# Swapping residues in a minibinder against a DUF6894 protein

The target is a DUF6894 domain-containing protein from Bradyrhizobium sp.

Target sequence: MPRYFFNVYHDRALIDDEGEELPDKHTAWKEATMTTGQMLQSMDGSFLPGTEWRLEVTDEFANPLYVIHVIAEKPR

Starting binder: HKLSTLEILSIAALRTAGQIRHPEIRREALREARELIEEAERADEAGEDLDGYERALFRLMRKPQRIAEAVN

The predicted pose of the binder on its target:
Amino acid sequence: MPRYFFNVYHDRALIDDEGEELPDKHTAWKEATMTTGQMLQSMDGSFLPGTEWRLEVTDEFANPLYVIHVIAEKPR
Amino acid sequence: HKLSTLEILSIAALRTAGQIRHPEIRREALREARELIEEAERADEAGEDLDGYERALFRLMRKPQRIAEAVN
């Protein structure tokens, strides 16, 4: 089963050194979106404007497959 | 106040462990999450490297049942 890695970048880089065996990249994408949702809910409104949060999915060969950017902005 | 990565991961790990439907698995997952958070908070106060604690909390928040299932 392929292995996928989920790296998080916020105030610092959180590099996934273990990874997760998943059947395909579609399943890895689902895990990425669920992880992102869980992180945002856990911030409980403390995701301030001007803040950036990023999750990157790679395969076992370090090829990037998906990136989710969460960017908060105050218009003007 | 801006939440750090450790704070976000700690809240997330407790949130996902608390959503486990099976009461015995839920209790074990919450216990392990609390112990890990306490260790991480002590390391943070001591200025120690948080990478290992944050990676463990990240895994727990995504798969809280795995830690409970690994217990015999």

All structures and outcomes here are computed predictions, and none has been checked by experiment.

## Step 1: I8R, L9Y, R62K

In the starting binder, I8 rests on target M39 and M43, and L9 on target L14 and M39. Binder R62 contacts target F6, hydrogen-bonds to T35 and forms a salt bridge with E20. With these swaps the modelled interaction gets weaker, and the starting design remains the current lead. No reliable pose emerges. Placing a charge against methionines may be costly, but the swaps cannot be judged separately.

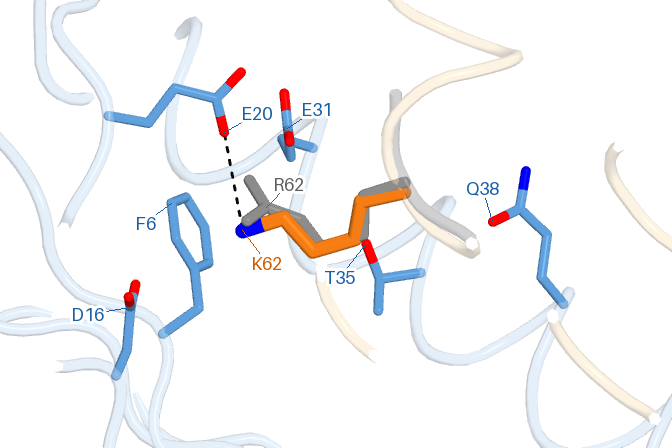
R62K near target F6, D16, E20, E31, T35 and Q38, with the old side chain gray, the new one orange and target residues blue. In every panel, a dashed line is a polar contact in that particular model; the description keeps to bonds found in a majority of the models.

## Step 2: F58T

Binder F58, in helix 3, lays its ring against target F6, V8, L14 and T35. Threonine weakens the modelled interaction and is dropped. The variant cannot be placed with confidence, but a small polar side chain probably leaves this largely hydrophobic patch poorly covered.

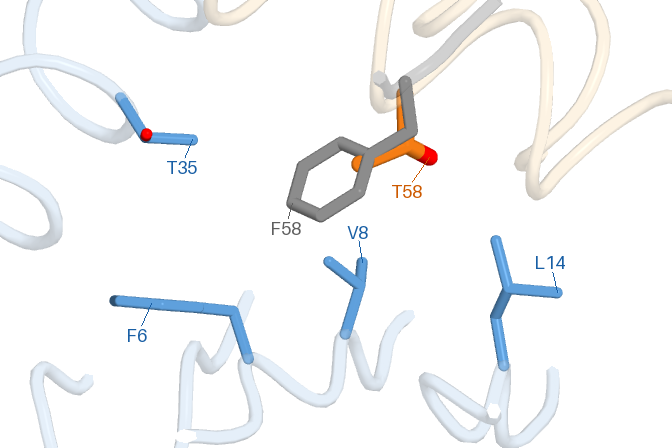
F58T beside target F6, V8, L14 and T35.

## Step 3: E54Y

Binder E54, a helical turn earlier, forms a salt bridge with target R12. The modelled interaction gets weaker, so glutamate stays. Tyrosine lies against target R12 and L14, while binder R59 stops packing against target E18. The added packing apparently does not repay the lost charge pair.

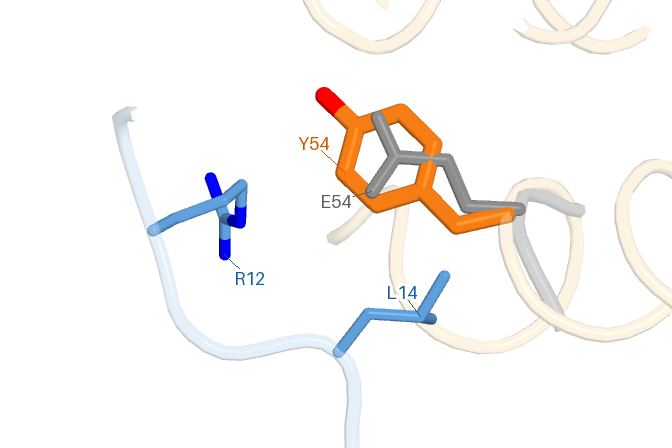
E54Y with target R12 and L14.

## Step 4: D51S

Binder D51 also pairs with target R12 from helix 3. Serine leaves the modelled interaction about the same and is not adopted. It only grazes target L14, while binder I8 and R15 gain contacts with target H10 and S42, respectively. This salt bridge seems dispensable, perhaps because binder E54 still supplies a negative charge.

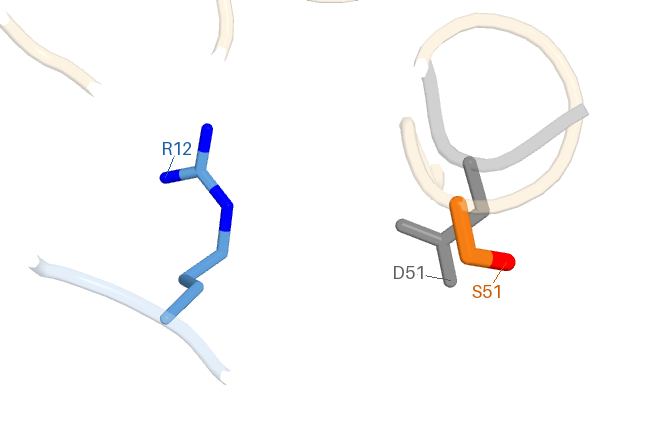
D51S next to target R12.

## Step 5: L3M, I11M, F58N

Binder L3, in a loop, touches target M43 and S46, and its backbone hydrogen-bonds to H10. Binder I11 meets target S42, and F58 covers the hydrophobic patch. The result is a weaker modelled interaction, and the swaps are discarded. The pose is uncertain. Given step 2, losing the ring is a plausible cause, although the methionines may contribute.

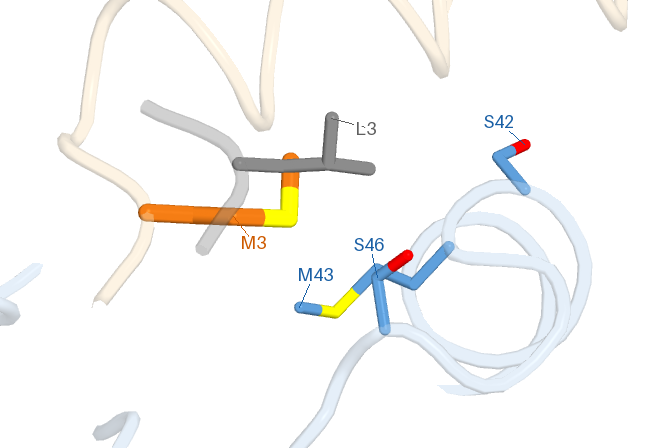
L3M near target S42, M43 and S46.

## Step 6: L3F, L9G, L50K

Binder L3 sits against target M43 and S46, binder L9 against target L14 and M39, and binder L50 just brushes target R12. The modelled interaction becomes much weaker, and the current lead stands. There is no dependable pose to inspect. Glycine removes a hydrophobic side chain and may loosen helix 1, while lysine could repel target R12.

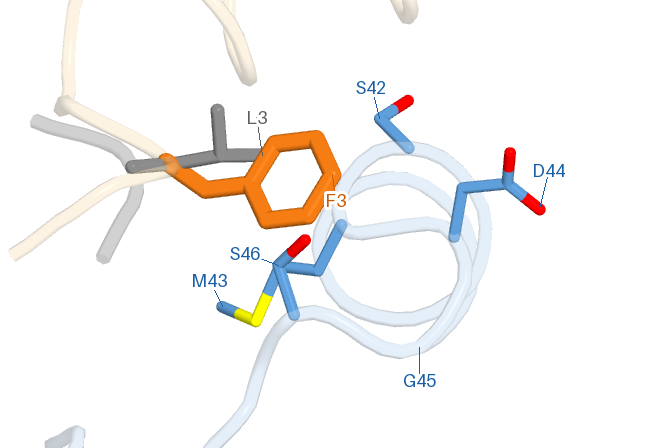
L3F, laid onto the earlier design's pose, with target S42, M43, D44, G45 and S46.

## Step 7: L9H, T16I, M61K

These binder positions surround the same stretch of target helix: L9 touches its M39, as well as strand residue L14, T16 touches its Q38, and M61 touches Q38 and M39. The modelled interaction weakens sharply, so nothing is kept. The new contacts cannot be read reliably. Histidine and lysine may be too polar for the surroundings of target M39.

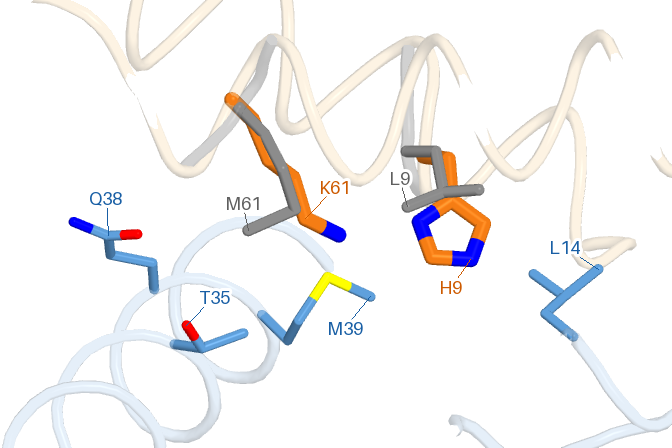
L9H and M61K around target L14, T35, Q38 and M39.

## Step 8: I11L, R15M, D49Y

Binder I11 contacts target S42, binder R15 hydrogen-bonds to target Q41, and binder loop residue D49 has no steady partner on the target. This combination makes the modelled interaction much weaker and is set aside. No trustworthy pose results. Methionine cannot reproduce arginine's hydrogen bond, but whether that accounts for so large a loss is unclear.

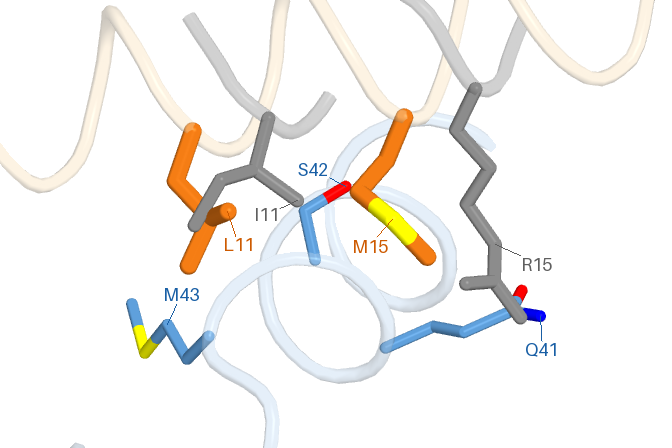
R15M and I11L alongside target Q41, S42 and M43.

## Step 9: L9P, E54K

Binder L9 packs against target L14 and M39, while binder E54 pairs with target R12. The modelled interaction is far weaker after the swaps, and both are rejected. Although the pose is unresolved, chemistry suggests two causes: proline tends to disrupt a helix, and lysine turns attraction to target R12 into repulsion.

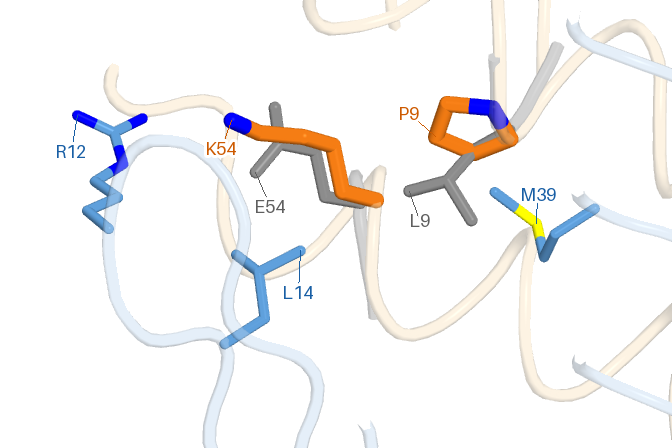
E54K and L9P with target R12, L14 and M39.

## Step 10: L50M, F58D, R59E

Binder L50 skims target R12, F58 occupies the hydrophobic patch, and R59 forms a salt bridge with target E18. A much weaker modelled interaction follows, leaving the current lead unchanged. The binder has no reliable placement. Aspartate would probably bury a charge in the patch, and glutamate would face the like charge of target E18.

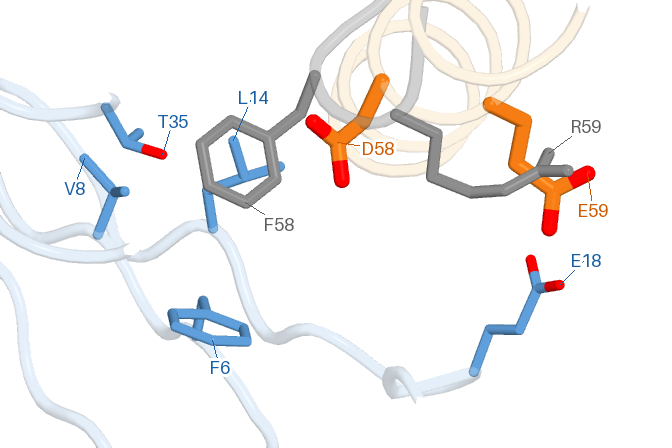
F58D and R59E, laid onto the earlier design's pose, with target F6, V8, L14, E18 and T35.

## Step 11: I11K, G52E

Binder I11, in helix 1, rests on target S42, while G52, in helix 3, makes no steady target contact. The modelled interaction gets stronger, and this variant becomes the current lead. K11 still touches target S42, E52 finds no steady partner, and binder R62 loses its hydrogen bond to target T35. These contacts do not explain the gain. Lysine may suit the polar surroundings, or replacing glycine may steady the helix.

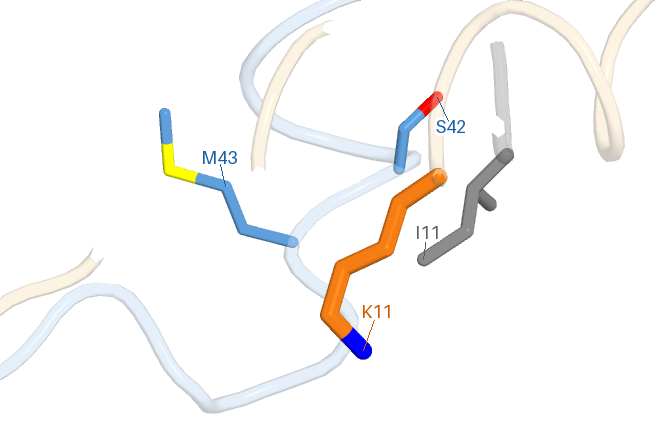
I11K beside target S42 and M43.

## Step 12: T5M, H22D, F58Y

Binder T5 hydrogen-bonds to target D11 through both backbone and side chain. Binder H22 has no steady target contact, and F58 sits on the hydrophobic patch. The modelled interaction is essentially unchanged, so the swaps are not carried forward.

Binder M5 only brushes target H10, R12 and L14. Y58 packs against target V8, L14, D16 and T35 and hydrogen-bonds to the backbone of F6. Another aromatic ring therefore seems tolerated, though gains and losses among the swaps could cancel.

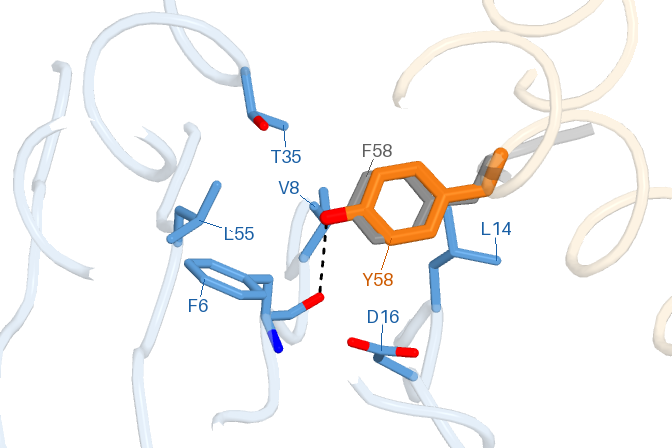
F58Y among target F6, V8, L14, D16, T35 and L55.

## Step 13: M61H

Binder M61 reaches from helix 3 to target Q38 and M39. With histidine the modelled interaction gets weaker, and methionine is retained. H61 touches only target M39, and binder L9 loses contact with target L14. A flexible, nonpolar chain probably fits this space better than a rigid, polar ring.

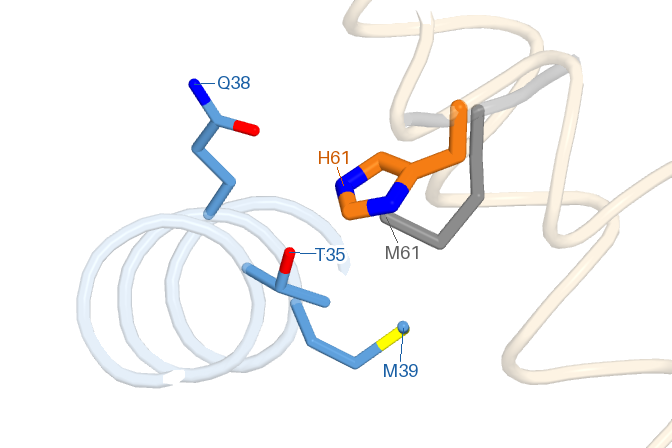
M61H near target T35, Q38 and M39.

## Step 14: T5Y, L6R, I37V

Binder T5 hydrogen-bonds to target D11, whereas L6 in helix 1 and I37 in helix 2 make no lasting target contact. Together the swaps strengthen the modelled interaction, and all enter the current lead. Y5 trades the bonds to target D11 for packing against H10, R12 and L14, and binder R62 gains packing against target E31. R6 and V37 remain without steady contacts. The broad tyrosine ring is a likely contributor, but it is never tested alone.

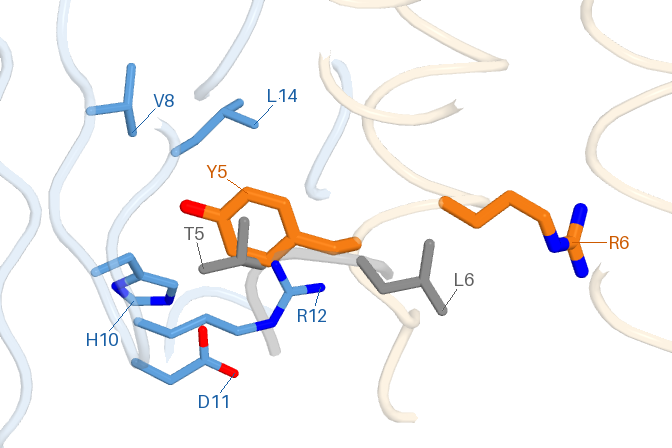
T5Y and L6R with target V8, H10, D11, R12 and L14.

## Step 15: P64F

Binder P64 lies within helix 3 and has no steady contact with the target. The modelled interaction gets much stronger, making this variant the current lead.

F64 has no steady target contact either, so the changes appear elsewhere. Binder F58 gains target M39, binder M61 gains target Q38, and binder Q65 hydrogen-bonds to the backbone of target T35. Packing is lost between binder I8 and target M39, and between binder R62 and target T35. Proline lacks the backbone hydrogen that a regular helix uses, so replacing it plausibly lets helix 3 settle better against the target. Phenylalanine itself may also help, as no other replacement is tried.

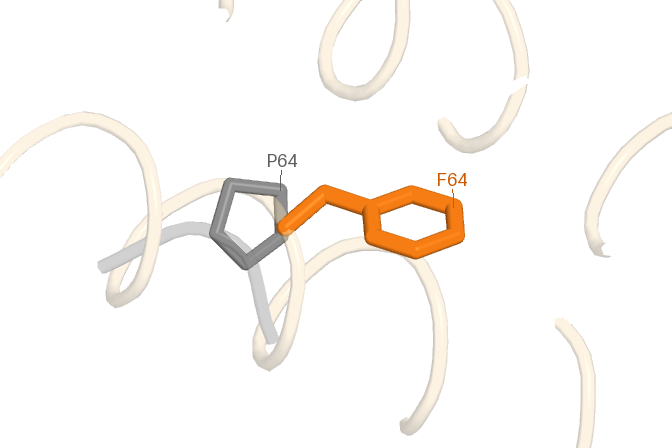
P64F, with no target residue close enough to be drawn.

## Step 16: R55K

Binder R55 lies against target D17 and forms a salt bridge with it. Lysine makes little difference to the modelled interaction, and arginine stays. K55 preserves both contacts, although binder R59 loses a bridge to target D17 and binder E69 stops packing against target M34. Positive charge seems to matter more here than exact shape.

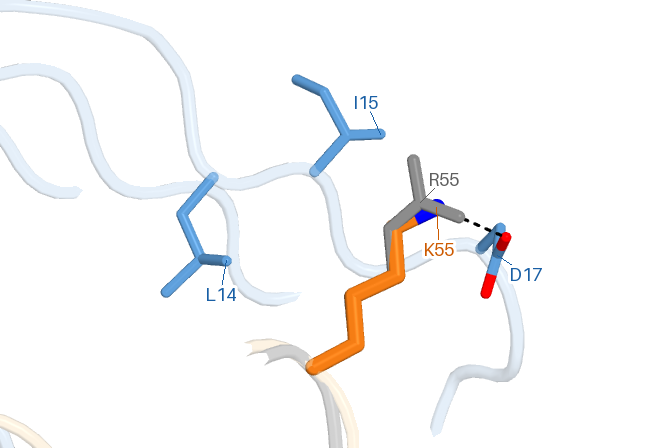
R55K beside target L14, I15 and D17.

## Step 17: R66M

In the current lead, binder R66 forms salt bridges with target E20 and E31. The modelled interaction holds roughly level with methionine, which is not adopted. M66 packs against target E31 and M34, while binder Q65 loses its bond to the backbone of target T35. New nonpolar contact may offset the lost charge pairs.

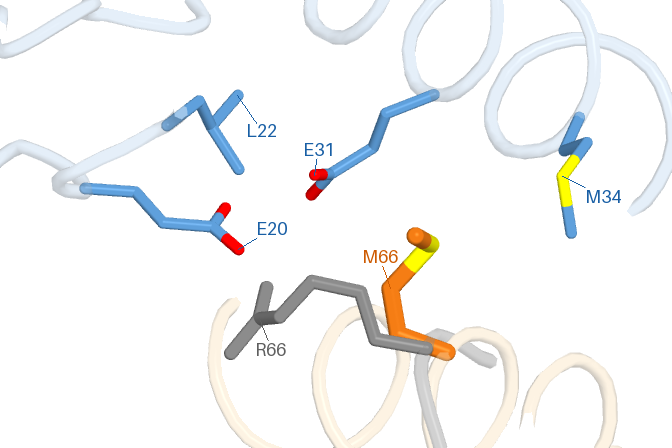
R66M near target E20, L22, E31 and M34.

## Step 18: Y5K, E54R, R59Q

Binder Y5 now rests on target H10 and R12 and hydrogen-bonds to the R12 backbone. Binder E54 pairs with target R12, and binder R59 with target D17 and E18. The swaps weaken the modelled interaction, so the current lead is kept.

K5 touches target H10 and forms a salt bridge with D11. Q59 hydrogen-bonds to target D16 and touches E18, but cannot form salt bridges. R54 brings a positive charge close to target R12. That repulsion fits the other losses involving position 54, though any of these swaps may share the blame.

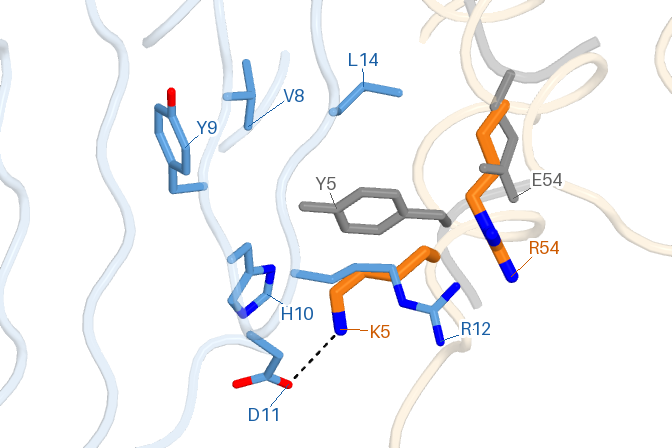
Y5K and E54R with target V8, Y9, H10, D11, R12 and L14.

## The resulting design

The best design comes from step 15. It carries T5Y, L6R, I11K, I37V, G52E and P64F, and its modelled interaction is much stronger than that of the starting binder.

Final binder: HKLSYREILSKAALRTAGQIRHPEIRREALREARELVEEAERADEAGEDLDEYERALFRLMRKFQRIAEAVN

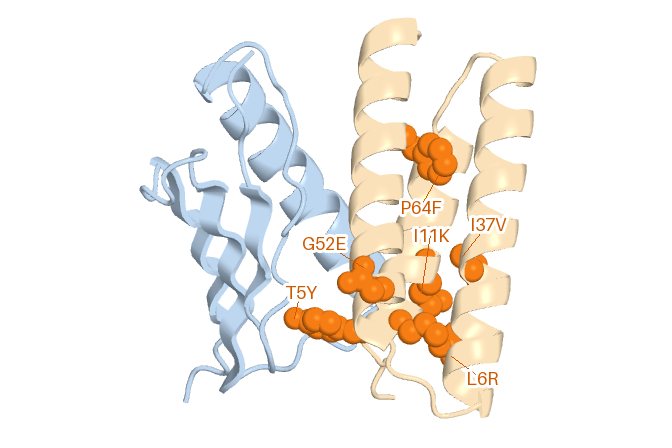
The whole final complex, with the target pale blue, the binder pale orange and side chains that differ from the start as orange spheres.

## What this target wants from a binder

The predictions favor a hydrophobic center. Binder position 58 suits an aromatic ring over target F6, V8, L14, T35 and M39: phenylalanine serves, and tyrosine appears tolerated. Beside it, methionine at 61 is preferred to histidine against target Q38 and M39. Binder L3 and I8 cover target M43, and binder L9 covers target L14 and M39. Every variant that changes these three fares worse, though always with other swaps present.

Around that center, the predictions favor complementary charges. An acidic residue at binder position 54 meets target R12, while basic residues at 55, 59 and 62 face the target's acidic D16, D17, E18, E20 and E31. Not every salt bridge seems necessary, since binder positions 51 and 66 tolerate the neutral swaps tried.

Along helix 1, the favored design sets Y5 against target H10 and R12, and K11 against target S42 with a salt bridge to D44, although neither swap is isolated. Binder R15 and Q19 hydrogen-bond to target Q41 and Q38, respectively. Toward the end of helix 3, binder Q65 bonds to target T35, and binder E69 pairs with target K30.

The predictions argue against small polar or charged residues at binder position 58, polar replacements facing target M39, and positive charge at 54. They also discourage proline or glycine within the contacting helices, even at a position that makes no steady contact with the target.